Edits to an antibody Fv against a bacterial ribosome-associated protein

The starting design is an antibody Fv that lies across a mostly helical face of the bacterial sigma 54 modulation protein / S30EA ribosomal protein.

Target sequence: MQIQVNTDDNISGRETLVARVQEDVEQGLARFAQQVTRIEVHLSDENAAKPGDSDKRCLMEARPSGQKPVAVTHMAATLPEAWAGAIKKLRALLDTQLGKLNEKKGAESIRDNDLR

Starting design: VH: EVQLVESGGGLVQPGGSLRLSCAASEFTLSDYGMSWVRQAPGKGLEWVSVILVSGRTYYADSVKGRFTISRDNSKNTLYLQMNSLRAEDTGVYYCARLDFRYLAYWGQGTLVTVSS VL: DIQMTQSPSSLSASVGDRVTITCQASQDIIMFLNWYQQKPGKAPKLLIFDADRLQTGVPSRFSASGSGTDFTFTISSLQPEDIATYYCHQSVSYPETFGQGTRLEIK

Structure prediction before any mutation:
């Protein structure tokens, strides 16, 4: 599972920040590592009119093998909160999408022992 | 509620070995990073080791090569195998569950005494 | 390795006083600093994560600020139950490290 982190011009592309995001995503989505080939993370500071508002944004896209990409967005007061929320949303979405696939596969298995 | 219960502490001679256990309840241990942190009598906290969701491990320099962190997911239990014990390893050993990278939940600790 | 230096090592204050503890990192850790409280004979308890975020259930008299290398932890009005040792902790790189602790006593 490859994890790419992109920041907009308003955010310093610090090596430490990127490494922290990559590790948090890897740990938070570890159970999908066999099914997801790529995670893209986009961090932005939306510069809301009121400082301290939920103006940090994380867009996170997952690319499951043989499936359509799925993406989530989370807004928060800090960048770590933004990507933590995005991870939680993406995990729930992947559980649902891949759980539906597993349910279909499991149902076929139950009905027919000659599945090859 | 999340519970972590350490056990396996005791008195051991220098050069000896000991295995600590941390039984987890109310959560699936393999879904979280887990750490060991120790505290010598009257001293501060010292980070010892972590095992991440991916299975990747890290160690403090003072224990590297002597201690091994591991988990048994079927028993929902974290372990710390301690070999070649030294007097400086004496202390209370805590296990802790990570919420991402911070130590949000702690056990009660188990005392390890390394003495002739 | 990142060294964490707390000041002071110990302090005494009266109930109602404002208490300030500082923590300095040997390298830039952005906002990845956490604060823990340890009461005598007890396990540590997380109070503040990511420099200034209060953990759920932590009283509002506790606060913190800082970024980069210099961080501050504050108790706005000291209460008797705040007798403890306080630790800062960097969670940005391995090995993770704690400050040496600040022992807080009531006069």
């Amino acid at each position: 599972m490859q994890i790419q982190v992109n920041t907009d011009d308003n955010i310093s592309g610090r090596e430490t920040l990127v490494a922290r995001v990559q590790e948090d995503v890897e740990q938070g989505l570890a159970r999908f590592a066999q099914q997801v080939t790529r995670i893209e993370v986009h961090l932005s500071d939306e510069n809301a009119a009121k400082p301290g508002d939920s103006d940090k944004r994380c867009l996170m896209e997952a690319r499951p093998s043989g499936q359509k990409p799925v993406a989530v967005t989370h807004m928060a007061a800090t960048l770590p909160e933004a990507w933590a929320g995005a991870i939680k949303k993406l995990r729930a979405l992947l559980d649902t999408q891949l759980g539906k696939l597993n349910e279909k596969k499991g149902a076929e298995s139950i009905r027919d022992n000659d599945l090859r | 509620e999340v519970q972590l219960v350490e056990s396996g502490g005791g008195l051991v001679q220098p050069g000896g070995s000991l295995r600590l256990s941390c039984a987890a309840s109310e959560f699936t241990l393999s879904d979280y990073g887990m750490s060991w942190v120790r505290q010598a009598p009257g001293k501060g906290l010292e980070w010892v080791s972590v095992i991440l969701v991916s299975g990747r491990t890290y160690y403090a320099d003072s224990v590297k090569g002597r201690f091994t962190i591991s988990r048994d997911n079927s028993k929902n239990t974290l372990y710390l195998q301690m070999n070649s014990l030294r007097a400086e390893d004496t202390g209370v050993y805590y296990c802790a569950r990570l919420d991402f990278r911070y130590l949000a939940y702690w056990g009660q600790g188990t005392l390890v005494t390394v003495s002739s | 390795d990142i060294q964490m230096t707390q000041s002071p090592s110990s302090l005494s204050a009266s109930v109602g006083d404002r208490v300030t503890i500082t923590c300095q990192a040997s390298q830039d850790i952005i906002m990845f600093l956490n604060w823990y409280q340890q009461k005598p004979g007890k396990a540590p308890k997380l109070l503040i994560f990511d420099a200034d975020r209060l953990q759920t259930g932590v009283p509002s008299r506790f606060s913190a600020s800082g970024s980069g290398t210099d961080f501050t932890f504050t108790i706005s009005s000291l209460q008797p139950e705040d007798i403890a040792t306080y630790y800062c902790h960097q969670s940005v790189s391995y090995p993770e490290t704690f400050g040496q602790g600040t022992r807080l006593e009531i006069k």

Numbering is sequential along each chain. Residues marked VH or VL are the binder's, and all others are the target's. The VH loops cover Glu23 to Ala30 and reach Ala84 and Ile87, while the VL loops meet Arg14 to Glu23, Pro80, Glu81 and Trp83.

All structures and outcomes here are computed, not measured in an assay. Each design is made from the running best, initially the starting design, and its edits carry forward only if it takes that place.

Problem. VH Ser54→Glu/VL Tyr94→Lys replaces a backbone hydrogen-bond partner of Gln27 and a ring that hydrogen-bonds to Glu23. What is the predicted net effect on binding?

Solution. A large net loss, with no reliable pose. The new glutamate may be repelled by nearby Glu26, though either edit could be responsible.

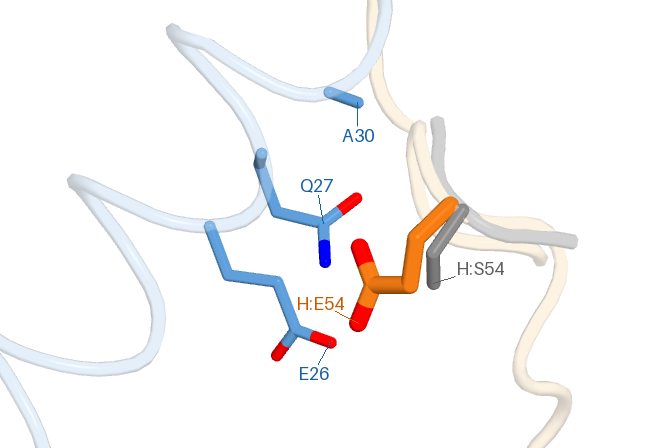
VH Ser54→Glu, laid onto the earlier pose near Glu26, Gln27 and Ala30, with the old side chain gray, the new one orange and target residues blue. Dashes in these pictures mark polar contacts in a single prediction; the discussion ignores those that don't recur across predictions.

Problem. VH Ser54→Asp/VL Phe32→Ser changes the same serine and a ring resting against Arg20, Pro80 and Trp83. Is predicted binding worse or better?

Solution. Far worse, and the model cannot place the Fv with confidence. Serine probably leaves the ring's space unfilled, while aspartate again brings negative charge near Glu26.

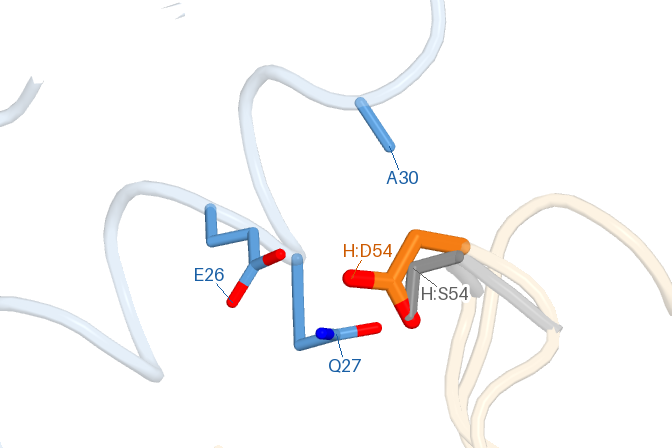
VH Ser54→Asp, laid onto the earlier pose near Glu26, Gln27 and Ala30.

Problem. VH Leu52→Gln/VH Ser54→Trp alters a leucine lying against Glu23 and Gln27, and the serine bonded to Gln27. Is the design predicted to be affinity-enhancing, affinity-reducing or neutral?

Solution. Strongly affinity-reducing, with the placement left uncertain. Glutamine may weaken a nonpolar contact, or tryptophan may crowd the loop.

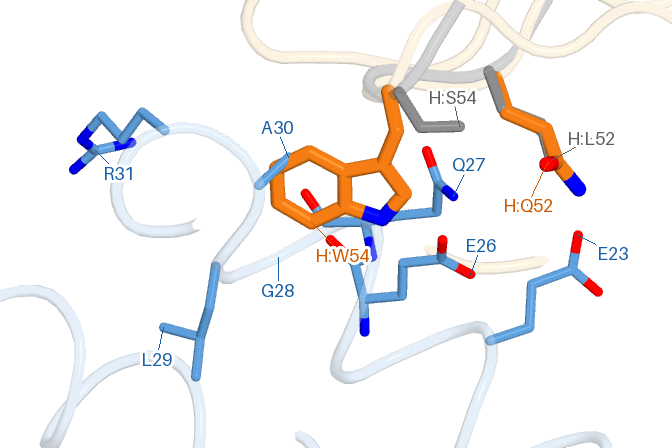
VH Leu52→Gln/VH Ser54→Trp, laid onto the earlier pose beside Glu23, Glu26 and Gln27.

Problem. VH Phe100→Leu/VL Ser91→Gly replaces a ring set against Asp24, Ala84 and Ile87, and a serine that grazes Arg20. What is the expected net effect on binding?

Solution. A large net loss, without a dependable pose. Leucine may cover the patch between the helices less well than a flat ring, and glycine may loosen its loop.

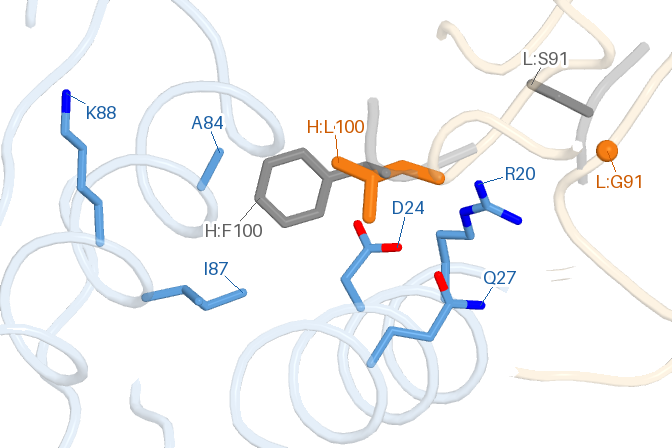
VH Phe100→Leu/VL Ser91→Gly, with Arg20, Asp24, Ala84 and Ile87.

Problem. VL Asp28→Ser/VL Phe32→Met changes the salt-bridge partner of Arg14 and the ring against Arg20, Pro80 and Trp83. Is modelled binding worse or better?

Solution. Much worse, and no trustworthy complex emerges. Methionine is hydrophobic but flexible, so the ring's shape may matter. Removing the acid could also contribute.

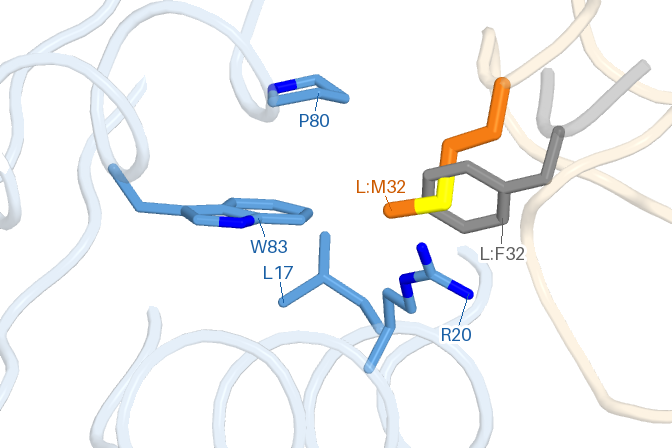
VL Phe32→Met, with Leu17, Arg20, Pro80 and Trp83.

Problem. VL Ile30→Leu/VL Ser91→Asp alters a residue touching Arg14, Thr16 and Leu17, and the serine at the edge of Arg20. Classify its predicted effect on affinity.

Solution. Affinity-enhancing, so this becomes the running best. VL Leu30 meets Gly13, Thr16 and Leu17, while VL Asp91 only brushes Arg20. VH Phe100 reaches Trp83, VH Arg101 switches its salt bridge from Glu23 to Asp24, and VL Asp50 loses its bridge to Arg20. Leucine's shape or the added acid near Arg20 could explain the gain.

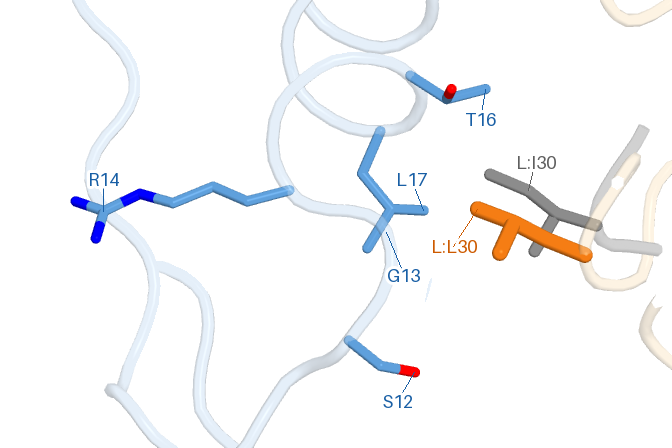
VL Ile30→Leu, with Gly13, Arg14, Thr16 and Leu17.

Problem. VL Leu30→Met/VL Tyr94→Lys replaces the leucine against Gly13, Thr16 and Leu17, and the tyrosine bonded to Glu23. What is the computed net effect on binding?

Solution. A net loss. VL Lys94 forms a salt bridge with Glu23, but VL Met30 retains only Leu17, and VL Phe32 loses touch with that residue. An exposed charge pair apparently does not make up for the lost packing.

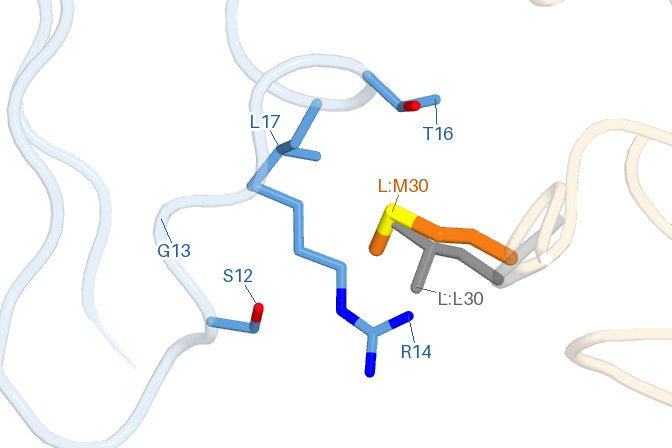
VL Leu30→Met, with Gly13, Thr16 and Leu17.

Problem. VH Tyr58→Ser/VL Val92→Ile changes two marginal contacts, the first with Glu23 and the second with Thr16 and Arg20. Is predicted binding worse or better?

Solution. Worse. VL Ile92 settles against Thr16 and VH Arg56 gains a salt bridge to Glu23, but VH Ser58 makes no lasting contact and VL Tyr94 loses Glu23. The removed ring may have helped position VL Tyr94.

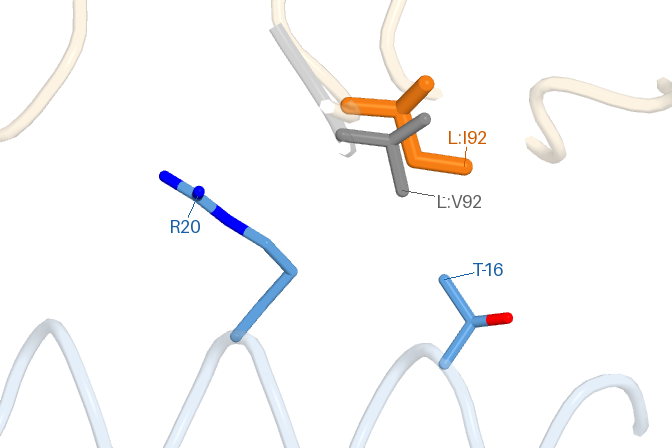
VL Val92→Ile, with Thr16 and Arg20.

Problem. VH Asp31→Phe/VH Gly33→Asn alters two residues that have no consistent contact with the target. Classify its expected effect on affinity.

Solution. Affinity-enhancing, and this is now the running best. The Fv repositions, with VH Phe31 lying against Ala30 and Arg31 and VH Asn33 forming side-chain and backbone hydrogen bonds with Gln27. VH Leu98 also gains a backbone bond to Gln27, while VH Phe100 leaves Trp83 and VH Arg101 returns to Glu23. The gain plausibly comes from recruiting an idle loop, with a ring covering nonpolar surface and an amide pairing with an amide.

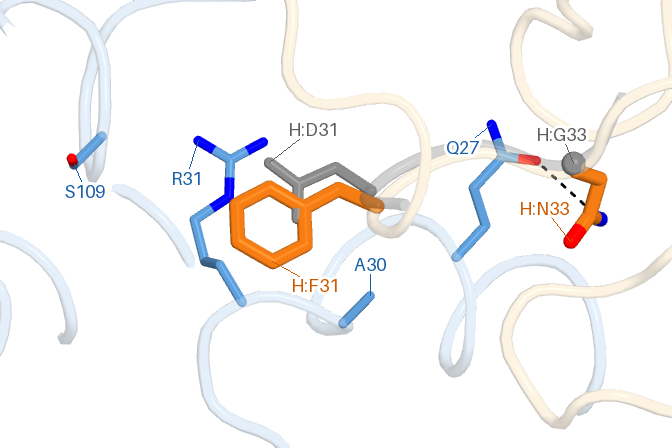
VH Asp31→Phe/VH Gly33→Asn near Gln27, Ala30 and Arg31, with the old binder laid onto the new pose.

Problem. VH Leu52→Gln/VL Phe32→Val replaces the leucine against Glu23 and a ring now touching Thr16, Leu17, Arg20 and Pro80. What is the predicted net effect on binding?

Solution. A large net loss, with no credible placement. Valine is probably too short to span both helices, although the glutamine also featured in an earlier loss.

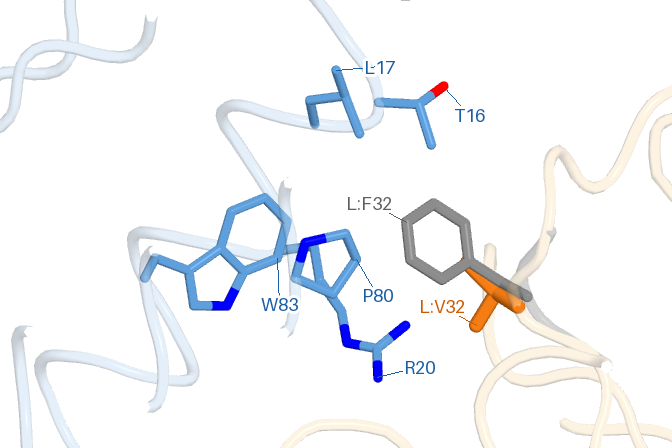
VL Phe32→Val, laid onto the earlier pose near Thr16, Leu17, Arg20 and Pro80.

Problem. VH Val53→Gly/VH Phe100→Ser changes a valine against Glu26, Gln27 and Ala30, and the ring against Asp24, Ala84 and Ile87. Is computed binding worse or better?

Solution. Far worse, and the pose is unresolved. Both edits strip away nonpolar bulk, which likely leaves gaps at the interface.

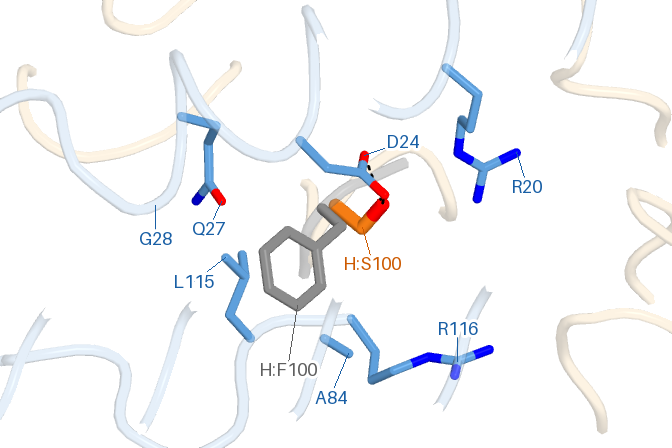
VH Phe100→Ser, with Asp24, Gln27 and Ala84.

Problem. VH Tyr102→Arg/VL Val92→Ser alters a tyrosine hydrogen-bonded to Arg20 and a valine that skims Thr16. Classify its predicted effect on affinity.

Solution. Affinity-enhancing, making this the running best. The Fv adjusts its position and VL Ser92 makes a backbone hydrogen bond with Arg20. VH Arg102 has no stable contact, VL Asp50 leaves Pro80, and VL Asp91 loses a salt bridge it had acquired with Arg20. A smaller side chain may let the VL loop approach more closely, but the contacts explain the gain only partly.

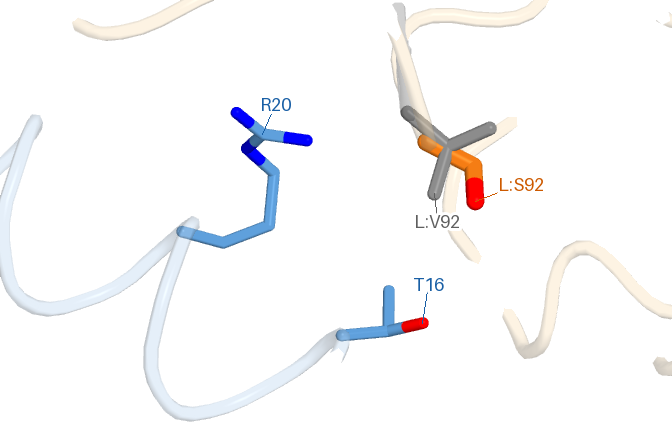
VL Val92→Ser, with Thr16 and Arg20.

Problem. VH Ser54→Gly/VH Leu103→Phe replaces a serine that now just grazes Glu26 and a leucine with no regular target contact. What is the modelled net effect on binding?

Solution. A net loss. Contacts at the edited positions stay the same, but VH Asn33 loses its backbone bond and packing with Gln27, and VH Val53 leaves Glu26. The effect seems indirect, perhaps through altered loop shape.

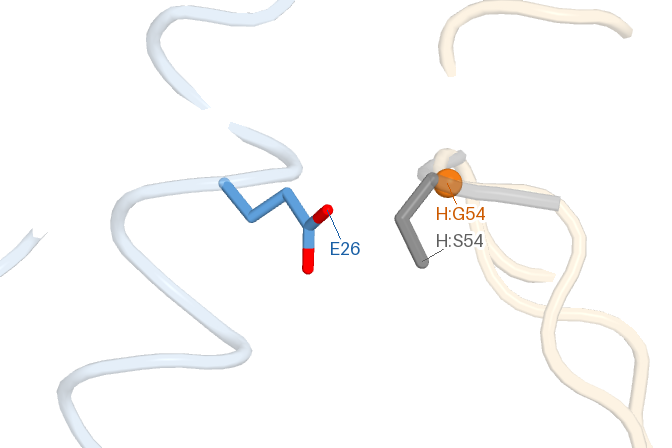
VH Ser54→Gly, with Glu26.

Problem. VH Phe100→Met/VL Asp91→Trp changes the ring against Asp24, Ala84 and Ile87, and an aspartate in faint contact with Arg20. Is predicted binding worse or better?

Solution. Worse. VH Met100 keeps Asp24 and Ile87 but misses Ala84. VL Trp91 reaches Arg20 and Pro80, yet VH Arg101 parts from Arg20, and VL Leu30 from Thr16 and Leu17. The tryptophan may displace useful contacts, and methionine may fill the ring's site incompletely.

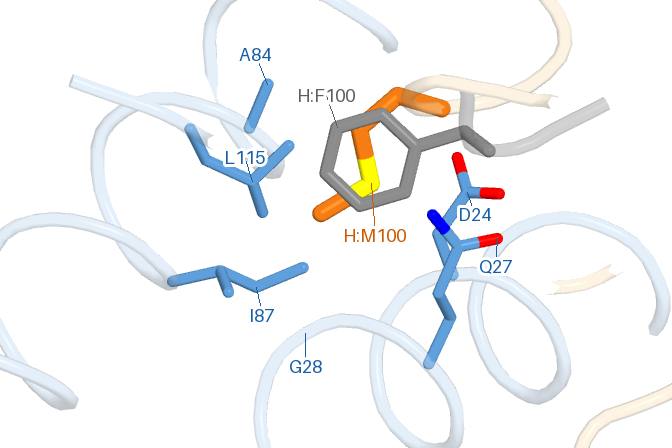
VH Phe100→Met, with Asp24, Ala84 and Ile87.

Problem. VL Phe32→His/VL Tyr94→Lys alters the ring against Thr16, Leu17, Arg20 and Pro80, and the tyrosine bonded to Glu23. Classify its expected effect on affinity.

Solution. Strongly affinity-reducing, with no convincing pose. Histidine's smaller, polar ring probably suits this patch poorly, though every design carrying VL Lys94 also loses ground.

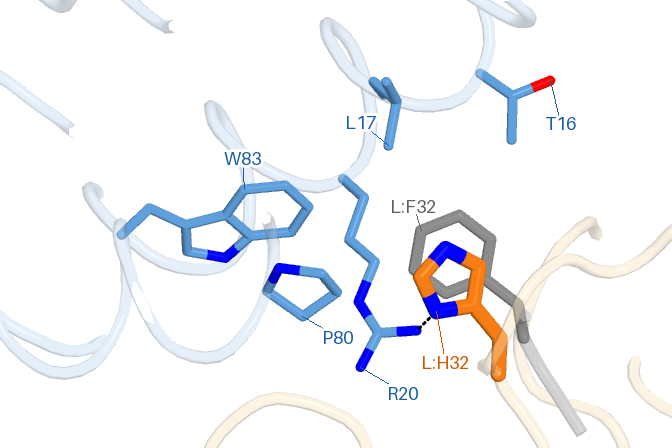
VL Phe32→His, with Thr16, Leu17, Arg20 and Pro80.

The overall best design carries VH Asp31→Phe/Gly33→Asn/Tyr102→Arg and VL Ile30→Leu/Ser91→Asp/Val92→Ser. It is predicted to bind far better than the starting design, with a confidently modelled interface.

Final design: VH: EVQLVESGGGLVQPGGSLRLSCAASEFTLSFYNMSWVRQAPGKGLEWVSVILVSGRTYYADSVKGRFTISRDNSKNTLYLQMNSLRAEDTGVYYCARLDFRRLAYWGQGTLVTVSS VL: DIQMTQSPSSLSASVGDRVTITCQASQDILMFLNWYQQKPGKAPKLLIFDADRLQTGVPSRFSASGSGTDFTFTISSLQPEDIATYYCHQDSSYPETFGQGTRLEIK

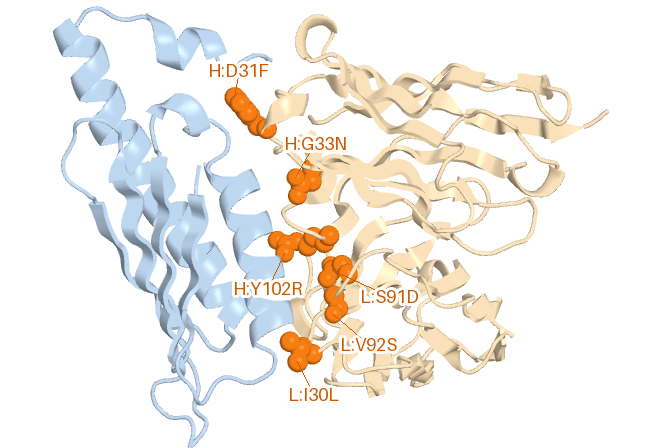
The whole final complex, with the target pale blue, the binder pale orange and the side chains that differ from the start as orange spheres.

Because the edits come in pairs, each residue's role remains an inference. The predictions favor phenylalanine at VH 100 against Asp24, Ala84 and Ile87, and at VL 32 against Thr16, Leu17, Arg20 and Pro80. Around these they favor branched nonpolar side chains at VH 52, VH 53 and VL 30, and a ring at VH 31 over Ala30 and Arg31. The favored polar contacts are asparagine at VH 33 for Gln27, tyrosine at VL 94 for Glu23, and a small serine at VL 92 for a backbone bond with Arg20. VH Arg101 and VL Arg53 supply salt bridges to Asp24 and Glu81.

The predictions argue against replacing VH Phe100 or VL Phe32 with smaller, more flexible or more polar residues, and against trading VL Tyr94 for lysine. Acidic, bulky and glycine replacements of VH Ser54 all appear in weaker designs, as does added bulk from VL Trp91 or VL Ile92.